# Fitting a nanobody to a helical face of ClpS

How can a binder cover an oily surface without stranding the charges beside it? That is the problem posed by this site on ClpS, the ATP-dependent Clp protease adapter protein from cyanobacteria, whose helices present methionine, valine and proline next to acidic glutamates and polar amides.

All structures and binding changes here are computed predictions, and none is confirmed by measurement.

Target sequence: MAVDTIKSRSTSTVRKPAPRYRVLLHNDDFNSMEYVVESLMKVVPSLSMPQAVNVMMQAHVSEVGVVIVCAQEHAEFYCEGLKGKGLTSSIEPEE

Starting nanobody: QLQLQESGPGLVKPSETLSLTCTVSGGSISSDWYLWSWIRQPPGKGLEWIGHITQVGYTFYNPSLKNRVTISVDTSKNQFSLKLSSVTAADTAVYYCARLDLRSGEYTSRGQGTLVTVSS

Here is the predicted structure of the unmutated complex.
Amino acid sequence: MAVDTIKSRSTSTVRKPAPRYRVLLHNDDFNSMEYVVESLMKVVPSLSMPQAVNVMMQAHVSEVGVVIVCAQEHAEFYCEGLKGKGLTSSIEPEE
Amino acid sequence: QLQLQESGPGLVKPSETLSLTCTVSGGSISSDWYLWSWIRQPPGKGLEWIGHITQVGYTFYNPSLKNRVTISVDTSKNQFSLKLSSVTAADTAVYYCARLDLRSGEYTSRGQGTLVTVSS
Repeated sequence: MAVDTIKSRSTSTVRKPAPRYRVLLHNDDFNSMEYVVESLMKVVPSLSMPQAVNVMMQAHVSEVGVVIVCAQEHAEFYCEGLKGKGLTSSIEPEE
Repeated sequence: QLQLQESGPGLVKPSETLSLTCTVSGGSISSDWYLWSWIRQPPGKGLEWIGHITQVGYTFYNPSLKNRVTISVDTSKNQFSLKLSSVTAADTAVYYCARLDLRSGEYTSRGQGTLVTVSS
């Protein structure tokens, strides 16, 4: 005679926020400022031109700029898109 | 033609704040693809970059001056400004406002410059 096992999923009812990642742009001495700005806007369409300029200049002046903060899958997609444009990009957890 | 003109006091006392305004005419400060810049040249020395501002207010400062510098923009007046606090004789220079063209990477317009003397 089998006994059915009732599984409690109390932790399954607690929703945790999806982890967020920063997409980073690193300083680039090889590409023009215009190319970097245009590439940012093409890869990350939600960026306005002034936001893309801000990111490019943060990387230029401070070695790294934050492109966008988003879910991991999107961050990986953006990072690979930026690399595909010849830019140097990485992601890191927001924390 | 785009023109930039510096204005402000030519004499500032030590420890006070140097304040300059750049008035842009013949073009709009709200135009894309430009940074609006302050540069200075101390007597007998080379040009020193002070900082840039975008038309929406993002600022980028020379690290050696960052603690004392504020640049602001007023698009409604077609102006941008410089405040440099706690000045000393070392801040005596000709101050220029300029436009950096992001497409070329070069300054495409510059004011005539204004001498600011810090008396000590």

Numbering runs sequentially along each chain, without an antibody scheme. Each variant is compared with the template, the best design so far. CDR1, CDR2 and CDR3 are the nanobody's binding loops.

## Arg103Lys

Q: Is Arg103Lys an upgrade?

A: Yes, a predicted upgrade, and it joins the template. In CDR3, arginine rests against target Glu34 and forms a salt bridge with it. Lysine keeps the contact and the positive charge but loses the bridge, so the contacts do not explain the gain.

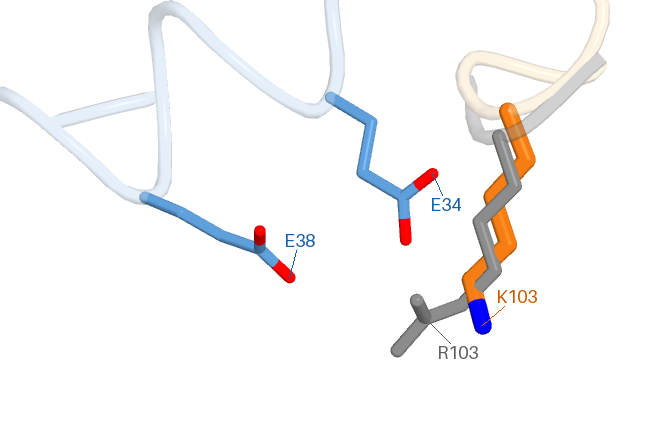
Arg103Lys beside target Glu34 and Glu38, with the old side chain gray, the new one orange and target residues blue. Here and below, any dashes link polar atoms that lie close in one sampled model; the discussion ignores those that don't recur across predictions.

## Tyr58Asp

Q: Up, down or flat: how does Tyr58Asp affect binding?

A: Sharply down, by prediction. The CDR2 tyrosine lies against target Pro50 and Asn54, whereas the aspartate variant cannot be placed reliably. A short, charged group is probably a poor cover for proline's nonpolar ring.

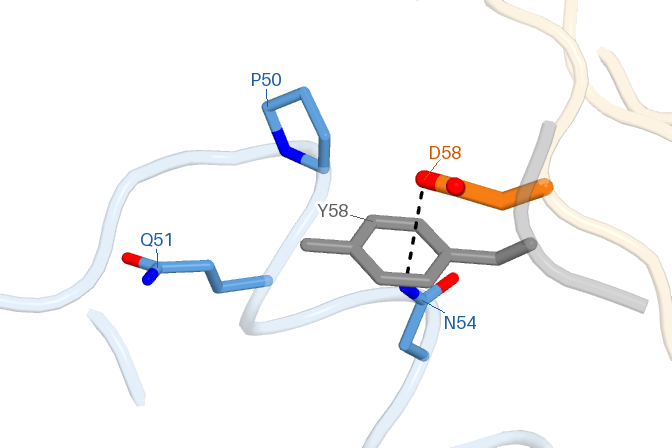
Tyr58Asp with target Pro50, Gln51 and Asn54.

## Trp33Asn

Q: Does the Trp33Asn variant lose affinity for the target?

A: Yes, much predicted affinity is lost. The CDR1 tryptophan spans target Glu34, Val37, Glu38 and Met49. With asparagine, no dependable binding arrangement emerges, likely because a small amide cannot replace the broad indole ring.

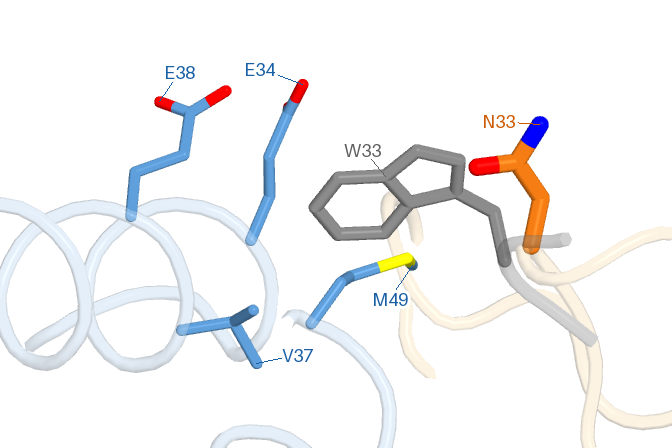
Trp33Asn, laid onto the template's pose, with target Glu34, Val37, Glu38 and Met49.

## Ser31Ala

Q: Is Ser31Ala an upgrade?

A: Yes, a computed upgrade, and it is carried forward. The mutation removes a hydroxyl from CDR1. Neither residue touches the target consistently, so any benefit is presumably indirect, perhaps through loop shape.

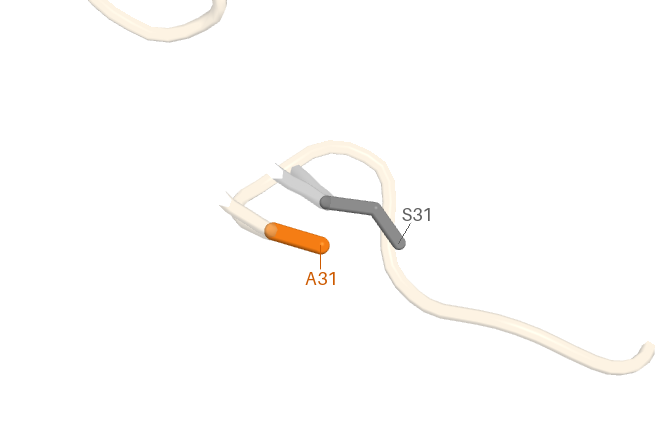
Ser31Ala, with no target residue close enough to draw.

## Thr54Tyr

Q: Does Thr54Tyr send binding up or down, or leave it flat?

A: Flat in the prediction, so the template keeps its CDR2 threonine. Threonine only grazes target Val53, while tyrosine settles against both Val53 and Pro50. However, binder Val56 loses its own contact with that proline, which may cancel the gain.

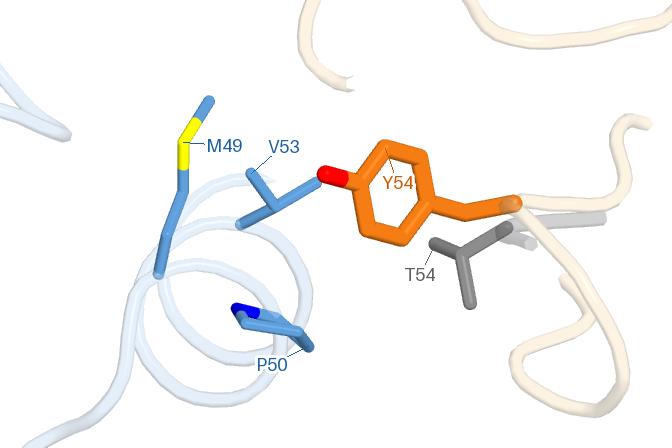
Thr54Tyr with target Met49, Pro50 and Val53.

## Leu100Phe

Q: Does the Leu100Phe variant lose affinity?

A: No, it gains predicted affinity and becomes the template. The CDR3 leucine makes no lasting contact, but phenylalanine reaches target Met33. Aromatic rings pair well with methionine's polarizable sulfur, a plausible source of the improvement.

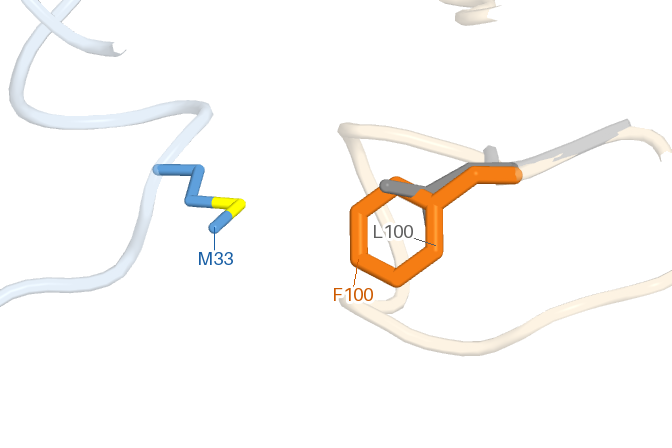
Leu100Phe with target Met33.

## Thr54Tyr with Phe100 in place

Q: Is Thr54Tyr an upgrade on this template?

A: No, more of a predicted sidegrade, and it is left out. Tyrosine again replaces a glancing touch on target Val53 with packing on Pro50 and Val53, at the cost of binder Val56's contact. Binder Lys103 also gains a salt bridge to target Glu34, without evident net benefit.

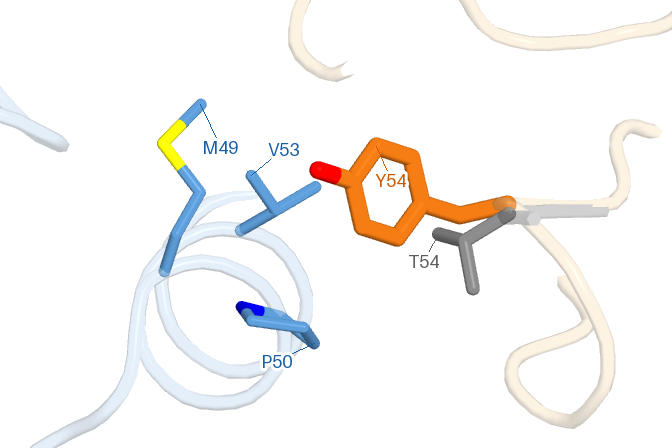
Thr54Tyr in the Phe100 template, with target Met49, Pro50 and Val53.

## Trp33Asn with Ala31 and Phe100 in place

Q: Up, down or flat: what does Trp33Asn do to binding now?

A: Far down again, as modelled. Tryptophan here covers target Glu34, Val37 and Glu38, and asparagine leaves the nanobody's placement uncertain. The intervening gains do not appear to make the indole dispensable.

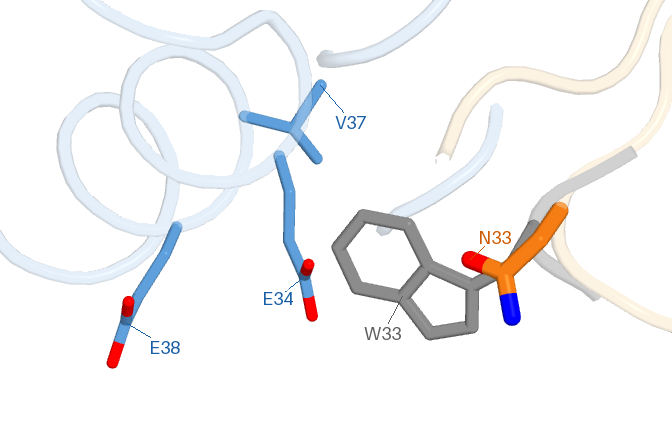
Trp33Asn with target Glu34, Val37 and Glu38.

## Gln55Tyr

Q: Does Gln55Tyr cost affinity?

A: No, predicted affinity is roughly preserved, and the template stays unchanged. The CDR2 glutamine only brushes target Pro50, and tyrosine finds no steady partner. This position seems peripheral.

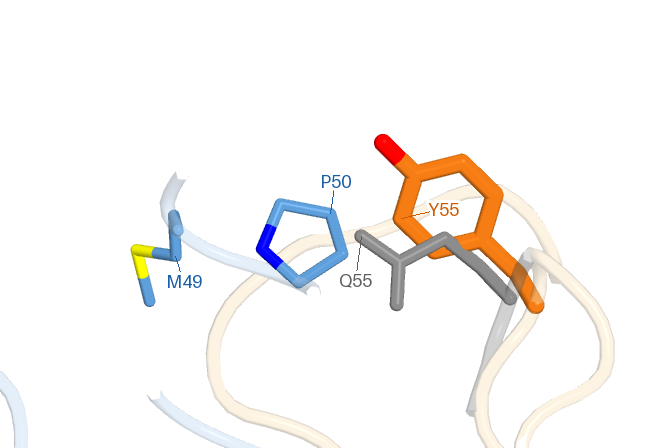
Gln55Tyr with target Met49 and Pro50.

## Phe60Val

Q: Is Phe60Val an upgrade?

A: No, a large predicted downgrade. The CDR2 phenylalanine sits against target Asn54 and Met57. Valine keeps Met57, loses Asn54 and picks up target Gln58 and Val61. Binder His52, Tyr58 and Pro63 also gain contacts with target Met57, Gln51 and Val61, respectively. The interface seems to shift around the smaller side chain without recovering what the ring supplies.

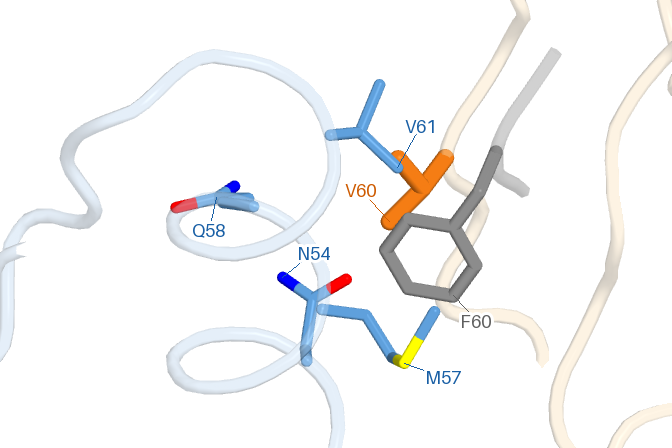
Phe60Val with target Asn54, Met57, Gln58 and Val61.

## Trp33Tyr

Q: Is binding up, down or flat with Trp33Tyr?

A: Steeply down, in the computation. Tryptophan's packing on target Glu34, Val37 and Glu38 gives way to an uncertain complex. Since both tyrosine and asparagine fall short, the indole's size and shape probably matter beyond aromatic character alone.

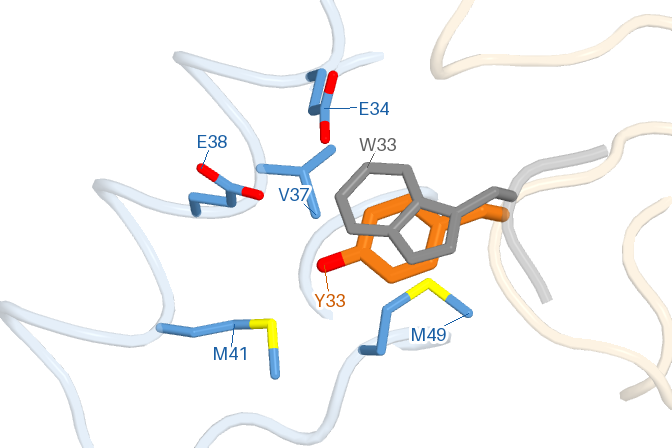
Trp33Tyr with target Glu34, Val37, Glu38, Met41 and Met49.

## Tyr58Ile

Q: Does the Tyr58Ile variant lose affinity?

A: Yes, the expected loss is large. Tyrosine touches target Pro50 and Asn54, but isoleucine keeps only Asn54, and binder Phe60 loses its contact with that asparagine. A branched hydrocarbon apparently cannot stand in for a flat ring against proline.

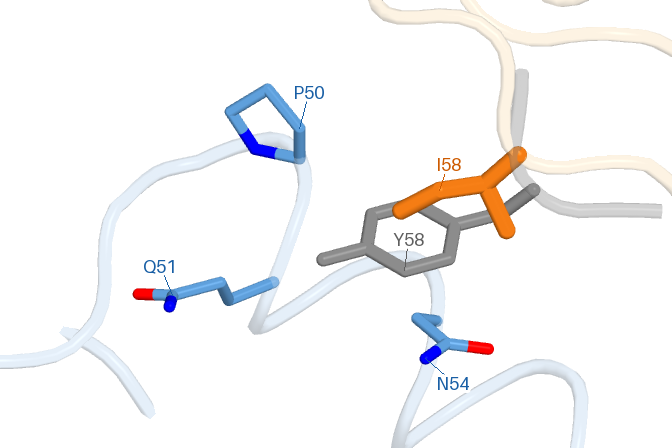
Tyr58Ile with target Pro50, Gln51 and Asn54.

## Tyr58Phe

Q: Is Tyr58Phe an upgrade?

A: No, a modelled sidegrade, so tyrosine stays. Phenylalanine retains the contacts with target Pro50 and Asn54. Taken with the aspartate and isoleucine variants, this suggests that the ring does the work and the hydroxyl adds little.

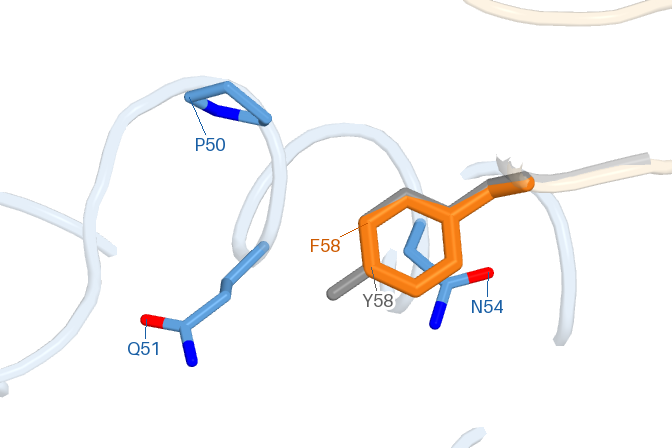
Tyr58Phe with target Pro50, Gln51 and Asn54.

## Lys103Leu

Q: Up, down or flat: how does Lys103Leu affect binding?

A: Down by a wide predicted margin. Both residues lie against target Glu34, but leucine is uncharged. Because arginine and lysine are both accommodated, positive charge near this glutamate probably helps even without a steady salt bridge.

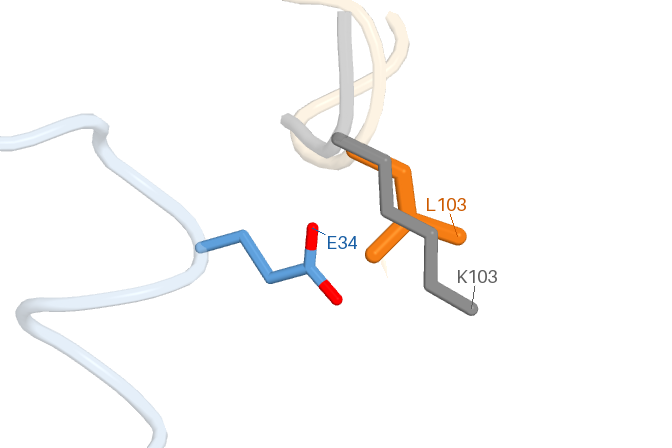
Lys103Leu with target Glu34.

## Phe60Arg

Q: Does the Phe60Arg variant give up affinity?

A: Yes, predicted affinity falls heavily. Phenylalanine covers target Asn54 and Met57, while the arginine variant has no convincing fit. Charge may be unwelcome beside the methionine, and valine's result suggests that losing the ring is costly in itself.

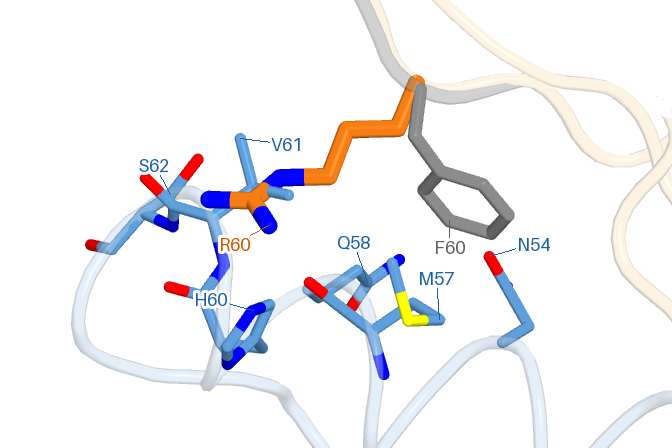
Phe60Arg, laid onto the template's pose, with target residues including Asn54, Met57, Gln58 and Val61.

## Leu102Phe

Q: Is Leu102Phe an upgrade?

A: No, a severe computed downgrade. The CDR3 leucine nestles against target Met33 and Val53. Phenylalanine keeps both and adds target Met56, so the contacts alone do not explain the loss. The rigid ring may crowd this spot.

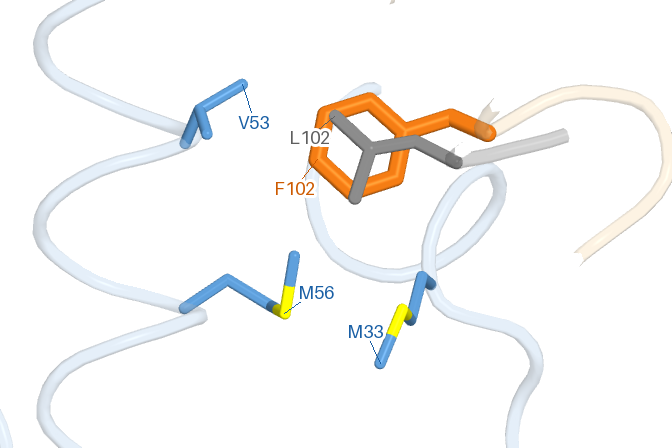
Leu102Phe with target Met33, Val53 and Met56.

## Leu35Ile

Q: Up, down or flat: where does Leu35Ile take binding?

A: Far down, according to the prediction. Both isomers touch target Met57 from CDR1, so the contacts offer no explanation. Isoleucine branches closer to the backbone, which might disturb the local fit.

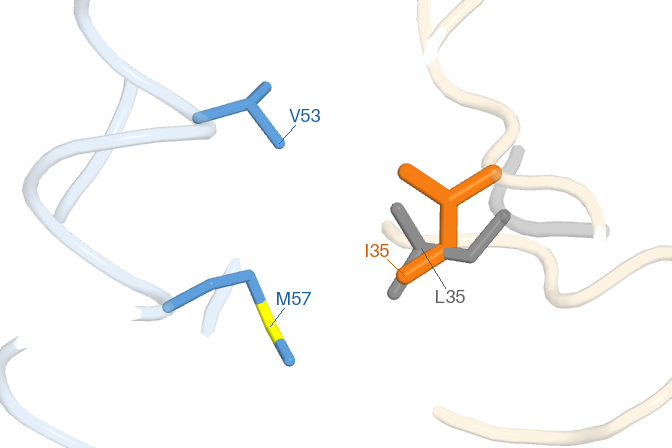
Leu35Ile with target Val53 and Met57.

## Arg103Lys, Ser31Ala and Leu100Phe together

The best design carries these three mutations. It is predicted to bind far better than the start, and its interface is modelled with confidence.

Final nanobody: QLQLQESGPGLVKPSETLSLTCTVSGGSISADWYLWSWIRQPPGKGLEWIGHITQVGYTFYNPSLKNRVTISVDTSKNQFSLKLSSVTAADTAVYYCARFDLKSGEYTSRGQGTLVTVSS

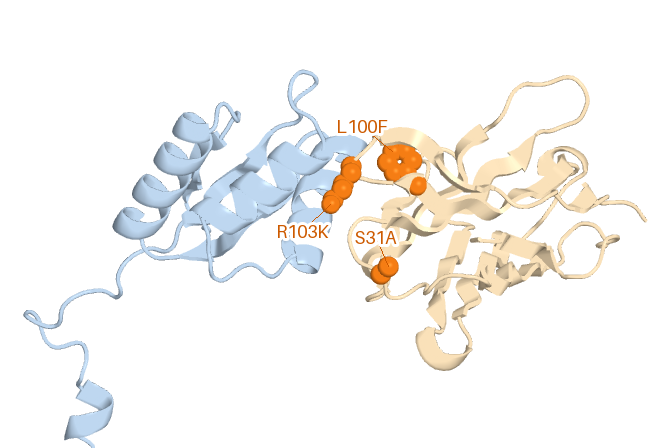
The final complex, with the target pale blue, the binder pale orange and the side chains from Ser31Ala, Leu100Phe and Arg103Lys as orange spheres.

## What ClpS wants from a binder

The predictions favor aromatic side chains at particular binder positions. Position 33 calls for tryptophan across target Glu34, Val37 and Glu38. Position 58 takes tyrosine or phenylalanine against target Pro50 and Asn54. Phenylalanine is favored at 60, over target Asn54 and Met57, and at 100, beside target Met33.

They also favor leucine at binder position 35, against target Met57, and at 102, against target Met33 and Val53. A positive charge at binder position 103, preferably lysine, suits target Glu34. Alanine is preferred to serine at binder position 31, while tyrosine at 54 or 55 changes little.

The changes to avoid, by these predictions, are shrinking the tryptophan, replacing the interface rings with branched or charged side chains, making position 103 nonpolar, and reshaping those two leucines. Extra contacts are no guarantee of improvement here, and even an isomer can carry a large predicted cost.